A lone tryptophan, followed in its loop by two glutamates and a lysine, marks the site on this archaeal cysteine methyltransferase. Around it lie a proline and tyrosine loop and a lysine-rich helix. Every structure and every shift in binding described here comes from computation, not experiment.

The target sequence: MSANKKQKVKEKVYFFLKKIPKGKVTTYKAIANACNISPRQVGKILSENPYYNVPCHRVVRSDGNVGGFTWEEKQNQKKKITLLKKEGVNIKGKKILNFKQVFLYP

The starting binder, an antibody Fv: VH: QVQLQESGAEVMKPGASVKISCKATGYTFTDHLMEWVKQRPGHGLEWIGEIDPEFGETYYNEKFKGKATFTADTSSNTAYMQLSSLTSEDSAVYYCARKHGGLDYWGQGTTLTVSS VL: DIELTQSPATLSVTPGDSVSLSCRASQSINIRLHWYQQKSHESPRLLIKYASQLESGIPSRFSGSGSGTDFTLSINSVETEDFGMYFCQQSKSDPYTFGGGTKLEIK

HC and LC mark the binder's heavy and light chains, and residues without either label are the target's. Numbering runs sequentially along each chain. Each trial starts from the running best, at first the starting design, and only improvements are carried forward.

LC S91, in CDR-L3, only grazes target E73. What is the net effect of LC S91I on binding?

Essentially none is predicted, so serine stays. The isoleucine rests against E73, and HC E54 gains contact with T82, but the added contacts bring no evident benefit.

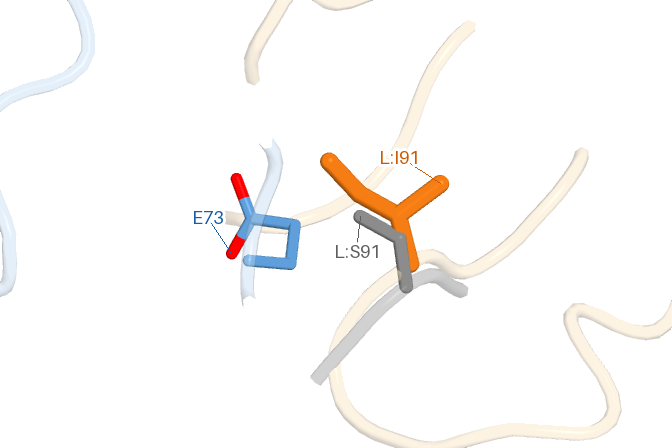
LC S91I beside target E73, with the old side chain gray, the new one orange and the target's residues blue. Here and below, any dashes link polar atoms that lie close in one sampled model; the text goes by what most predictions agree on, which may be fewer bonds.

HC L33, in CDR-H1, lies against W71 and E72, while LC N30, in CDR-L1, has no consistent partner. What happens when HC L33I and LC N30K are introduced together?

Predicted binding increases, and this variant becomes the running best. The isoleucine keeps the leucine's contacts, and the lysine lies along E48 and forms a salt bridge with it, despite the like charge of K44 nearby. The new charge pair is a plausible cause, though neither change is tested alone.

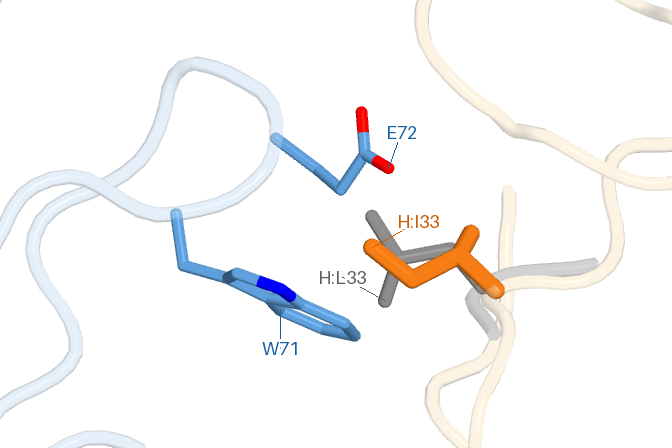
HC L33I with target W71 and E72.

HC F55, in CDR-H2, leans on K78 and K79 of the helix. Is the HC F55H variant a stronger binder than the running best, or a weaker one?

A weaker one, by prediction. Histidine still meets both lysines and adds a hydrogen bond to T82, while HC E54 gains a salt bridge with K86. These contacts do not explain the loss.

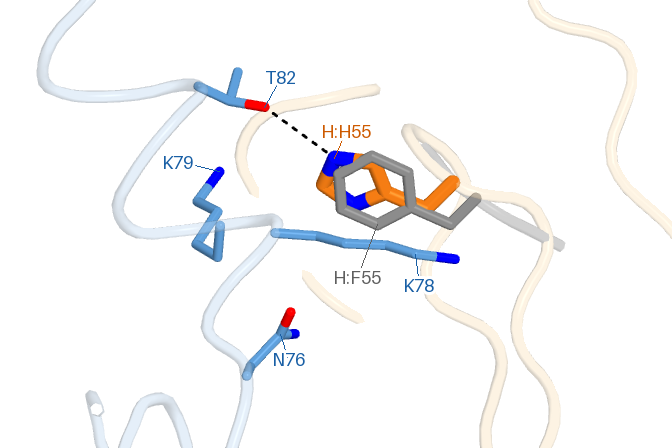
HC F55H with target N76, K78, K79 and T82.

LC Y50, in CDR-L2, sits against target P50 and hydrogen bonds to E73. What consequence would you predict for target engagement from LC Y50N?

Probably weaker engagement. Asparagine touches the proline but loses the bond to E73, perhaps because it is too short. LC R32 shifts its packing from E48 to target P50, and HC E54 pairs with K86.

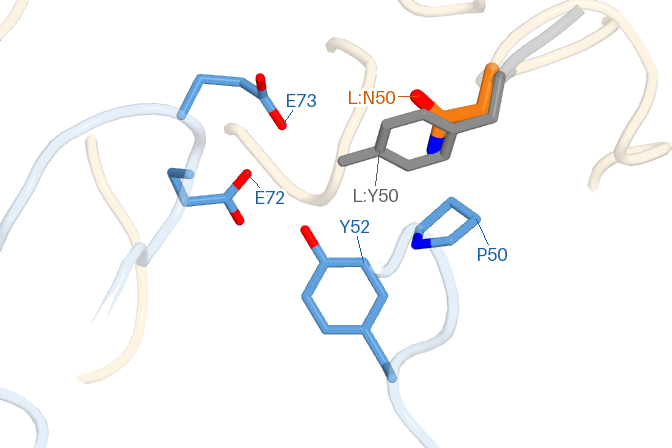
LC Y50N with target P50, Y52, E72 and E73.

Does HC F55D, which replaces the ring lying on K78 and K79 with an acid, reduce affinity for the target?

No, predicted affinity seems steady, and phenylalanine stays. The aspartate forms a salt bridge with K78, HC E57 loses its own bridge to that lysine, and HC E54 gains one with K86. The new acid may largely take over a neighbor's partner, with gains and losses cancelling.

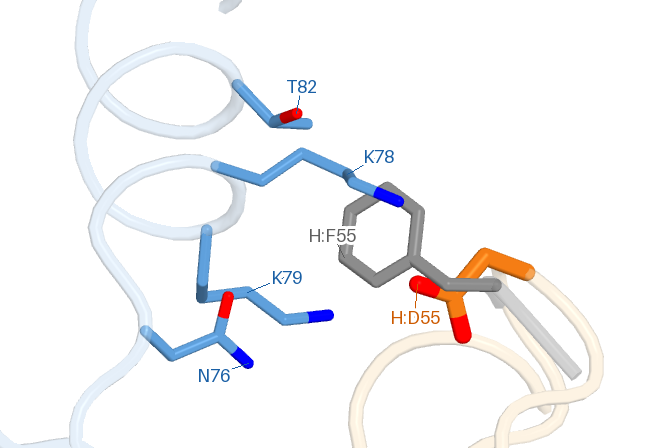
HC F55D with target N76, K78, K79 and T82.

HC K99, in CDR-H3, rests against E72. What is the net effect of altering the running best to give HC K99Q?

A large net loss in predicted binding. The variant cannot be placed reliably on the target, so its contacts are unknown. One inference is that positive charge matters beside the acidic E72 and E73, even without a direct salt bridge.

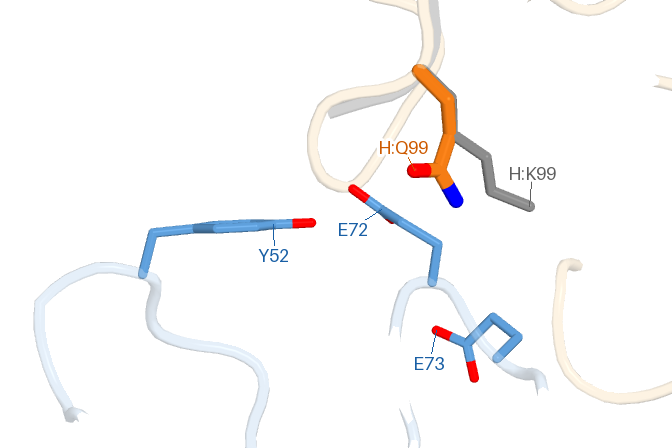
HC K99Q laid onto the earlier design's pose, with target Y52, E72 and E73.

HC I33 touches W71 and E72, while HC E54 forms a salt bridge with K79 and contacts T82. What happens to binding with both HC I33V and HC E54Y?

It is predicted to decrease. The smaller valine keeps E72 but no longer reaches W71, and the tyrosine keeps T82 but gives up the bridge to K79. Either loss could be responsible.

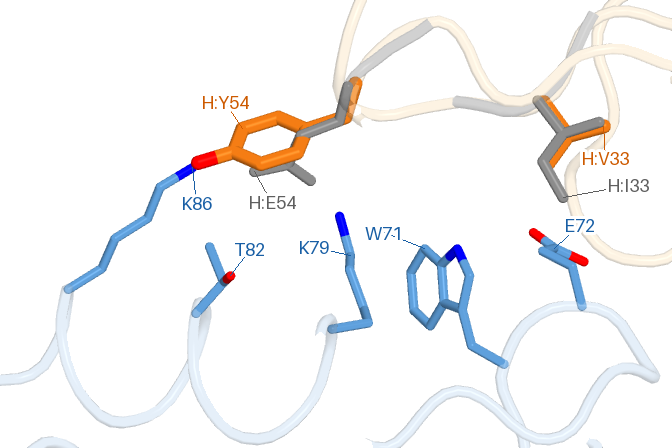
HC I33V and HC E54Y with target W71, E72, K79, T82 and K86.

HC D31, in CDR-H1, forms a salt bridge with K86. LC Q53, in CDR-L2, hydrogen bonds to the backbone of target P50 and lies against Y51. Does combining HC D31Y with LC Q53D give a stronger binder or a weaker one?

A far weaker one is predicted, with no dependable model of the complex. Tyrosine cannot form the salt bridge, and aspartate lacks glutamine's reach and hydrogen bond donor, but the two effects cannot be separated.

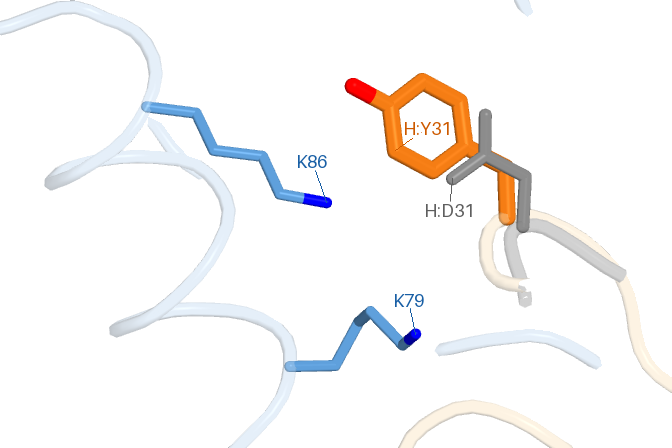
HC D31Y with target K79 and K86.

How would you expect engagement to respond to LC Y50P, which removes the tyrosine contacting target P50 and E73?

It probably weakens, according to the prediction. The new proline only brushes target P50 and offers E73 no hydrogen bond. LC A51 now meets the target proline, but HC G101 loses its backbone bond to E72 and LC R32 its packing against E48, suggesting a disturbance that spreads to other loops.

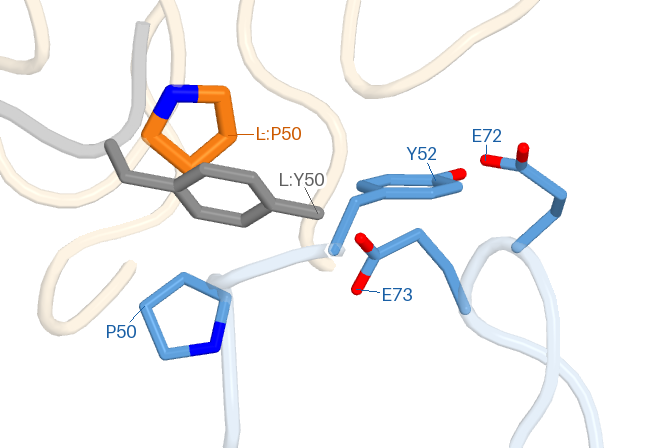
LC Y50P with target P50, Y52, E72 and E73.

HC E50, in CDR-H2, forms a salt bridge with K74. Does HC E50Y reduce affinity?

Yes, computed affinity seems to decrease. Tyrosine lies against K74 but cannot balance its charge. This lysine, also held by LC D94 and LC Y96, appears to prefer an acid here to a ring.

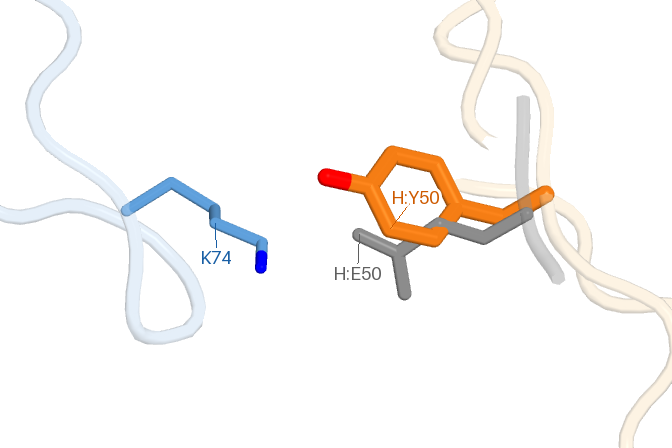
HC E50Y with target K74.

What is the net effect of HC K99R, which exchanges the lysine resting on E72 for arginine?

No real effect is predicted, and lysine stays. Arginine makes the same contact with E72. Set beside the large loss with glutamine, this suggests that the position needs a positive charge and that either basic side chain can supply it.

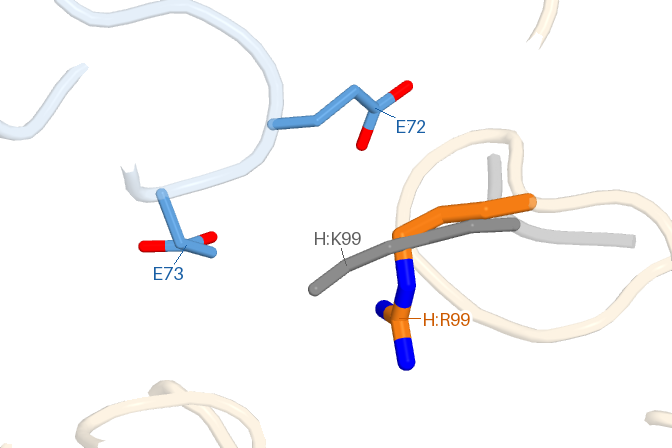
HC K99R with target E72 and E73.

Suppose HC D31M replaces the aspartate paired with K86. What happens to binding?

Modelled binding increases, and the change joins the running best. Methionine gives up the salt bridge and settles against L83, while HC D52 gains a hydrogen bond to N76. Exposed salt bridges often contribute little because water competes for both charges, so covering a leucine may be worth more.

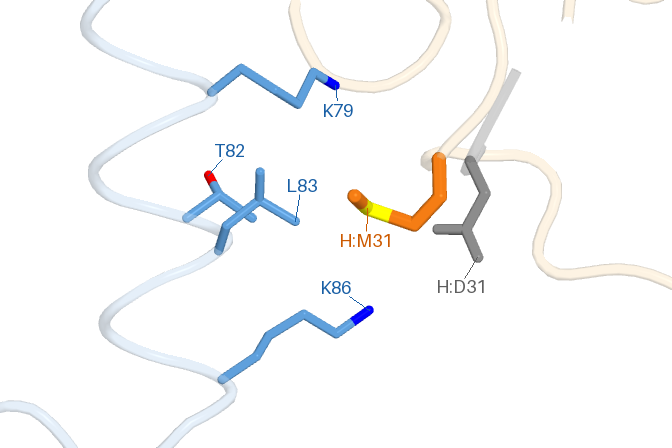
HC D31M with target K79, T82, L83 and K86.

HC E57, in CDR-H2, forms a salt bridge with K78. Which better describes the HC E57T variant, stronger than the running best or weaker?

Stronger, by prediction, so it is carried forward. Threonine makes no lasting contact with the target, and the contacts therefore do not explain the gain. Less crowding of negative charge in this acidic loop is one possibility.

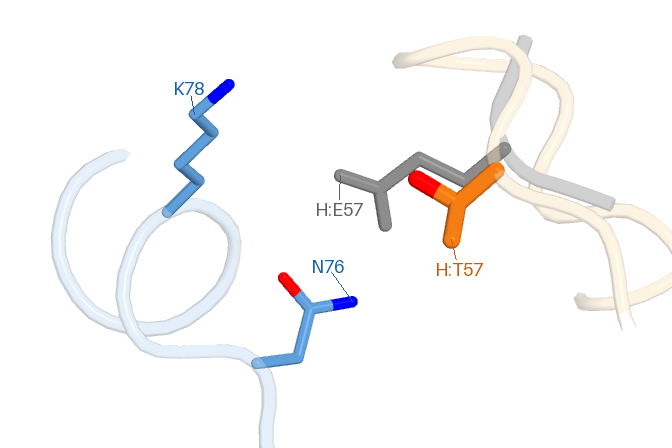
HC E57T with target N76 and K78.

LC Y50 still lies on target P50 and bonds to E73. What do you predict for engagement with LC Y50D?

Probably much weaker engagement. Aspartate keeps the proline contact but loses the hydrogen bond, and LC R32 again stops packing against E48. Since the similarly sized asparagine costs less, albeit in an earlier design, repulsion from E73 likely adds to the loss of the tyrosine.

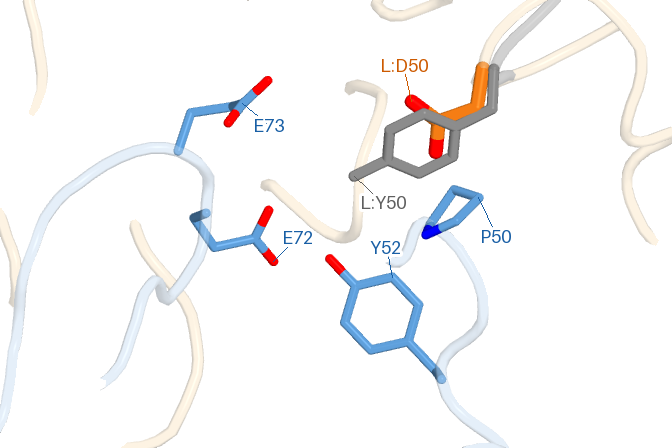
LC Y50D with target P50, Y52, E72 and E73.

HC I33 contacts W71 and E72, and HC D52, in CDR-H2, has a hydrogen bond to N76 and a salt bridge with K79. Do HC I33L and HC D52N together reduce affinity?

Yes, predicted affinity falls sharply, and no trustworthy bound arrangement emerges. Leucine makes the same contacts as isoleucine in the starting design, so suspicion falls on the lost charge facing K79, although this trial does not isolate it.

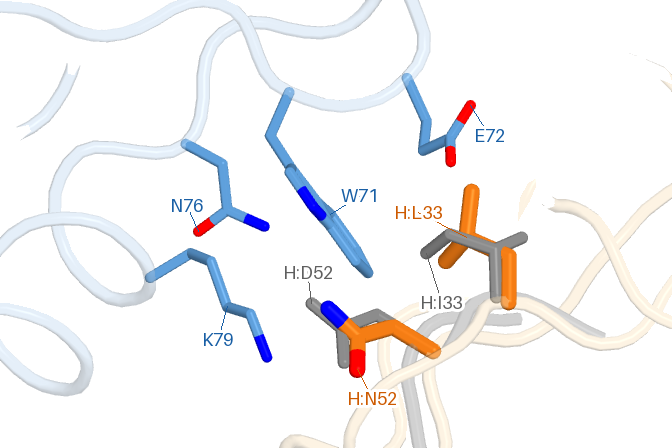
HC I33L and HC D52N with target W71, E72, N76 and K79.

HC H100, in CDR-H3, lies against Y52, and LC Y50 engages target P50 and E73. What is the net effect of HC H100N with LC Y50W?

A net loss in predicted binding. Asparagine leaves Y52 and only skims E72. Tryptophan touches both of the tyrosine's partners but hydrogen bonds to the proline's backbone instead of E73. HC G101 also loses its bond to Y52, and LC R32 its bond to the E48 backbone. Either change might unsettle this network.

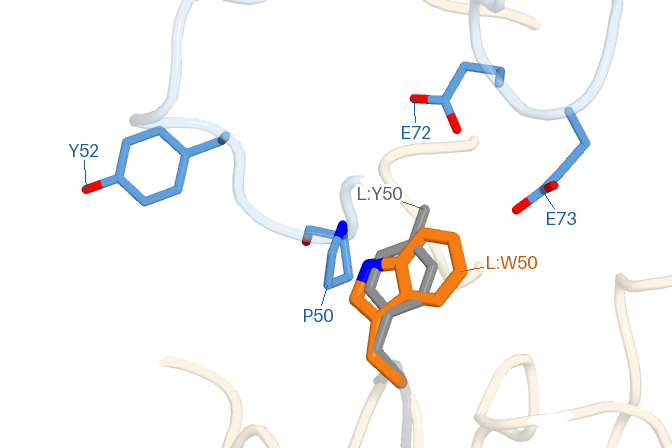
LC Y50W with target P50, Y52, E72 and E73.

HC G101, in CDR-H3, hydrogen bonds through its backbone to Y52 and E72. What happens to binding on introducing HC G101D?

It is predicted to drop steeply, and the binder's position on the target becomes uncertain. Glycine probably lets the backbone approach closely, whereas aspartate would bring both bulk and a like charge next to E72.

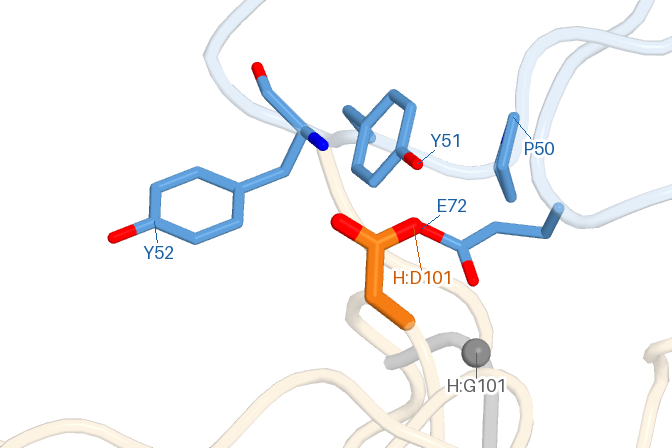
HC G101D with target P50, Y51, Y52 and E72.

The best design overall carries HC D31M, HC L33I, HC E57T and LC N30K. It is predicted to bind far better than the start, and its interface is modelled with confidence.

Its sequence: VH: QVQLQESGAEVMKPGASVKISCKATGYTFTMHIMEWVKQRPGHGLEWIGEIDPEFGTTYYNEKFKGKATFTADTSSNTAYMQLSSLTSEDSAVYYCARKHGGLDYWGQGTTLTVSS VL: DIELTQSPATLSVTPGDSVSLSCRASQSIKIRLHWYQQKSHESPRLLIKYASQLESGIPSRFSGSGSGTDFTLSINSVETEDFGMYFCQQSKSDPYTFGGGTKLEIK

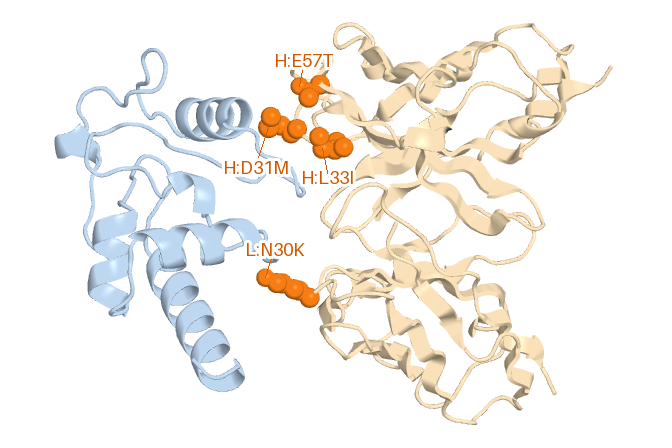
The final complex, with the target pale blue, the binder pale orange and the side chains that differ from the start as orange spheres.

The predictions favor a binder that matches the charges along the tryptophan's loop: lysine or arginine at HC 99 beside E72, and an acid at HC 50 for K74. They favor glycine at HC 101 for close backbone bonding, and tyrosine at LC 50 to span target P50 and E73. Paired changes suggest, less firmly, a hydrophobic side chain at HC 33 long enough to reach W71, lysine at LC 30 for E48, histidine at HC 100 and glutamine at LC 53. LC R32, LC D94 and LC Y96 also hold the loop, though no trial varies them.

Along the helix, the predictions are more selective about charge. Acids at HC 52 and HC 54 appear worth keeping for K79, again on paired evidence, but methionine against L83 is preferred at HC 31 and neutral threonine at HC 57, each at the cost of a salt bridge. HC 55 accepts phenylalanine or aspartate more readily than histidine. The changes to avoid most, by these predictions, are removing the positive charge at HC 99 and placing an acid at HC 101 or LC 50, next to the target's paired glutamates.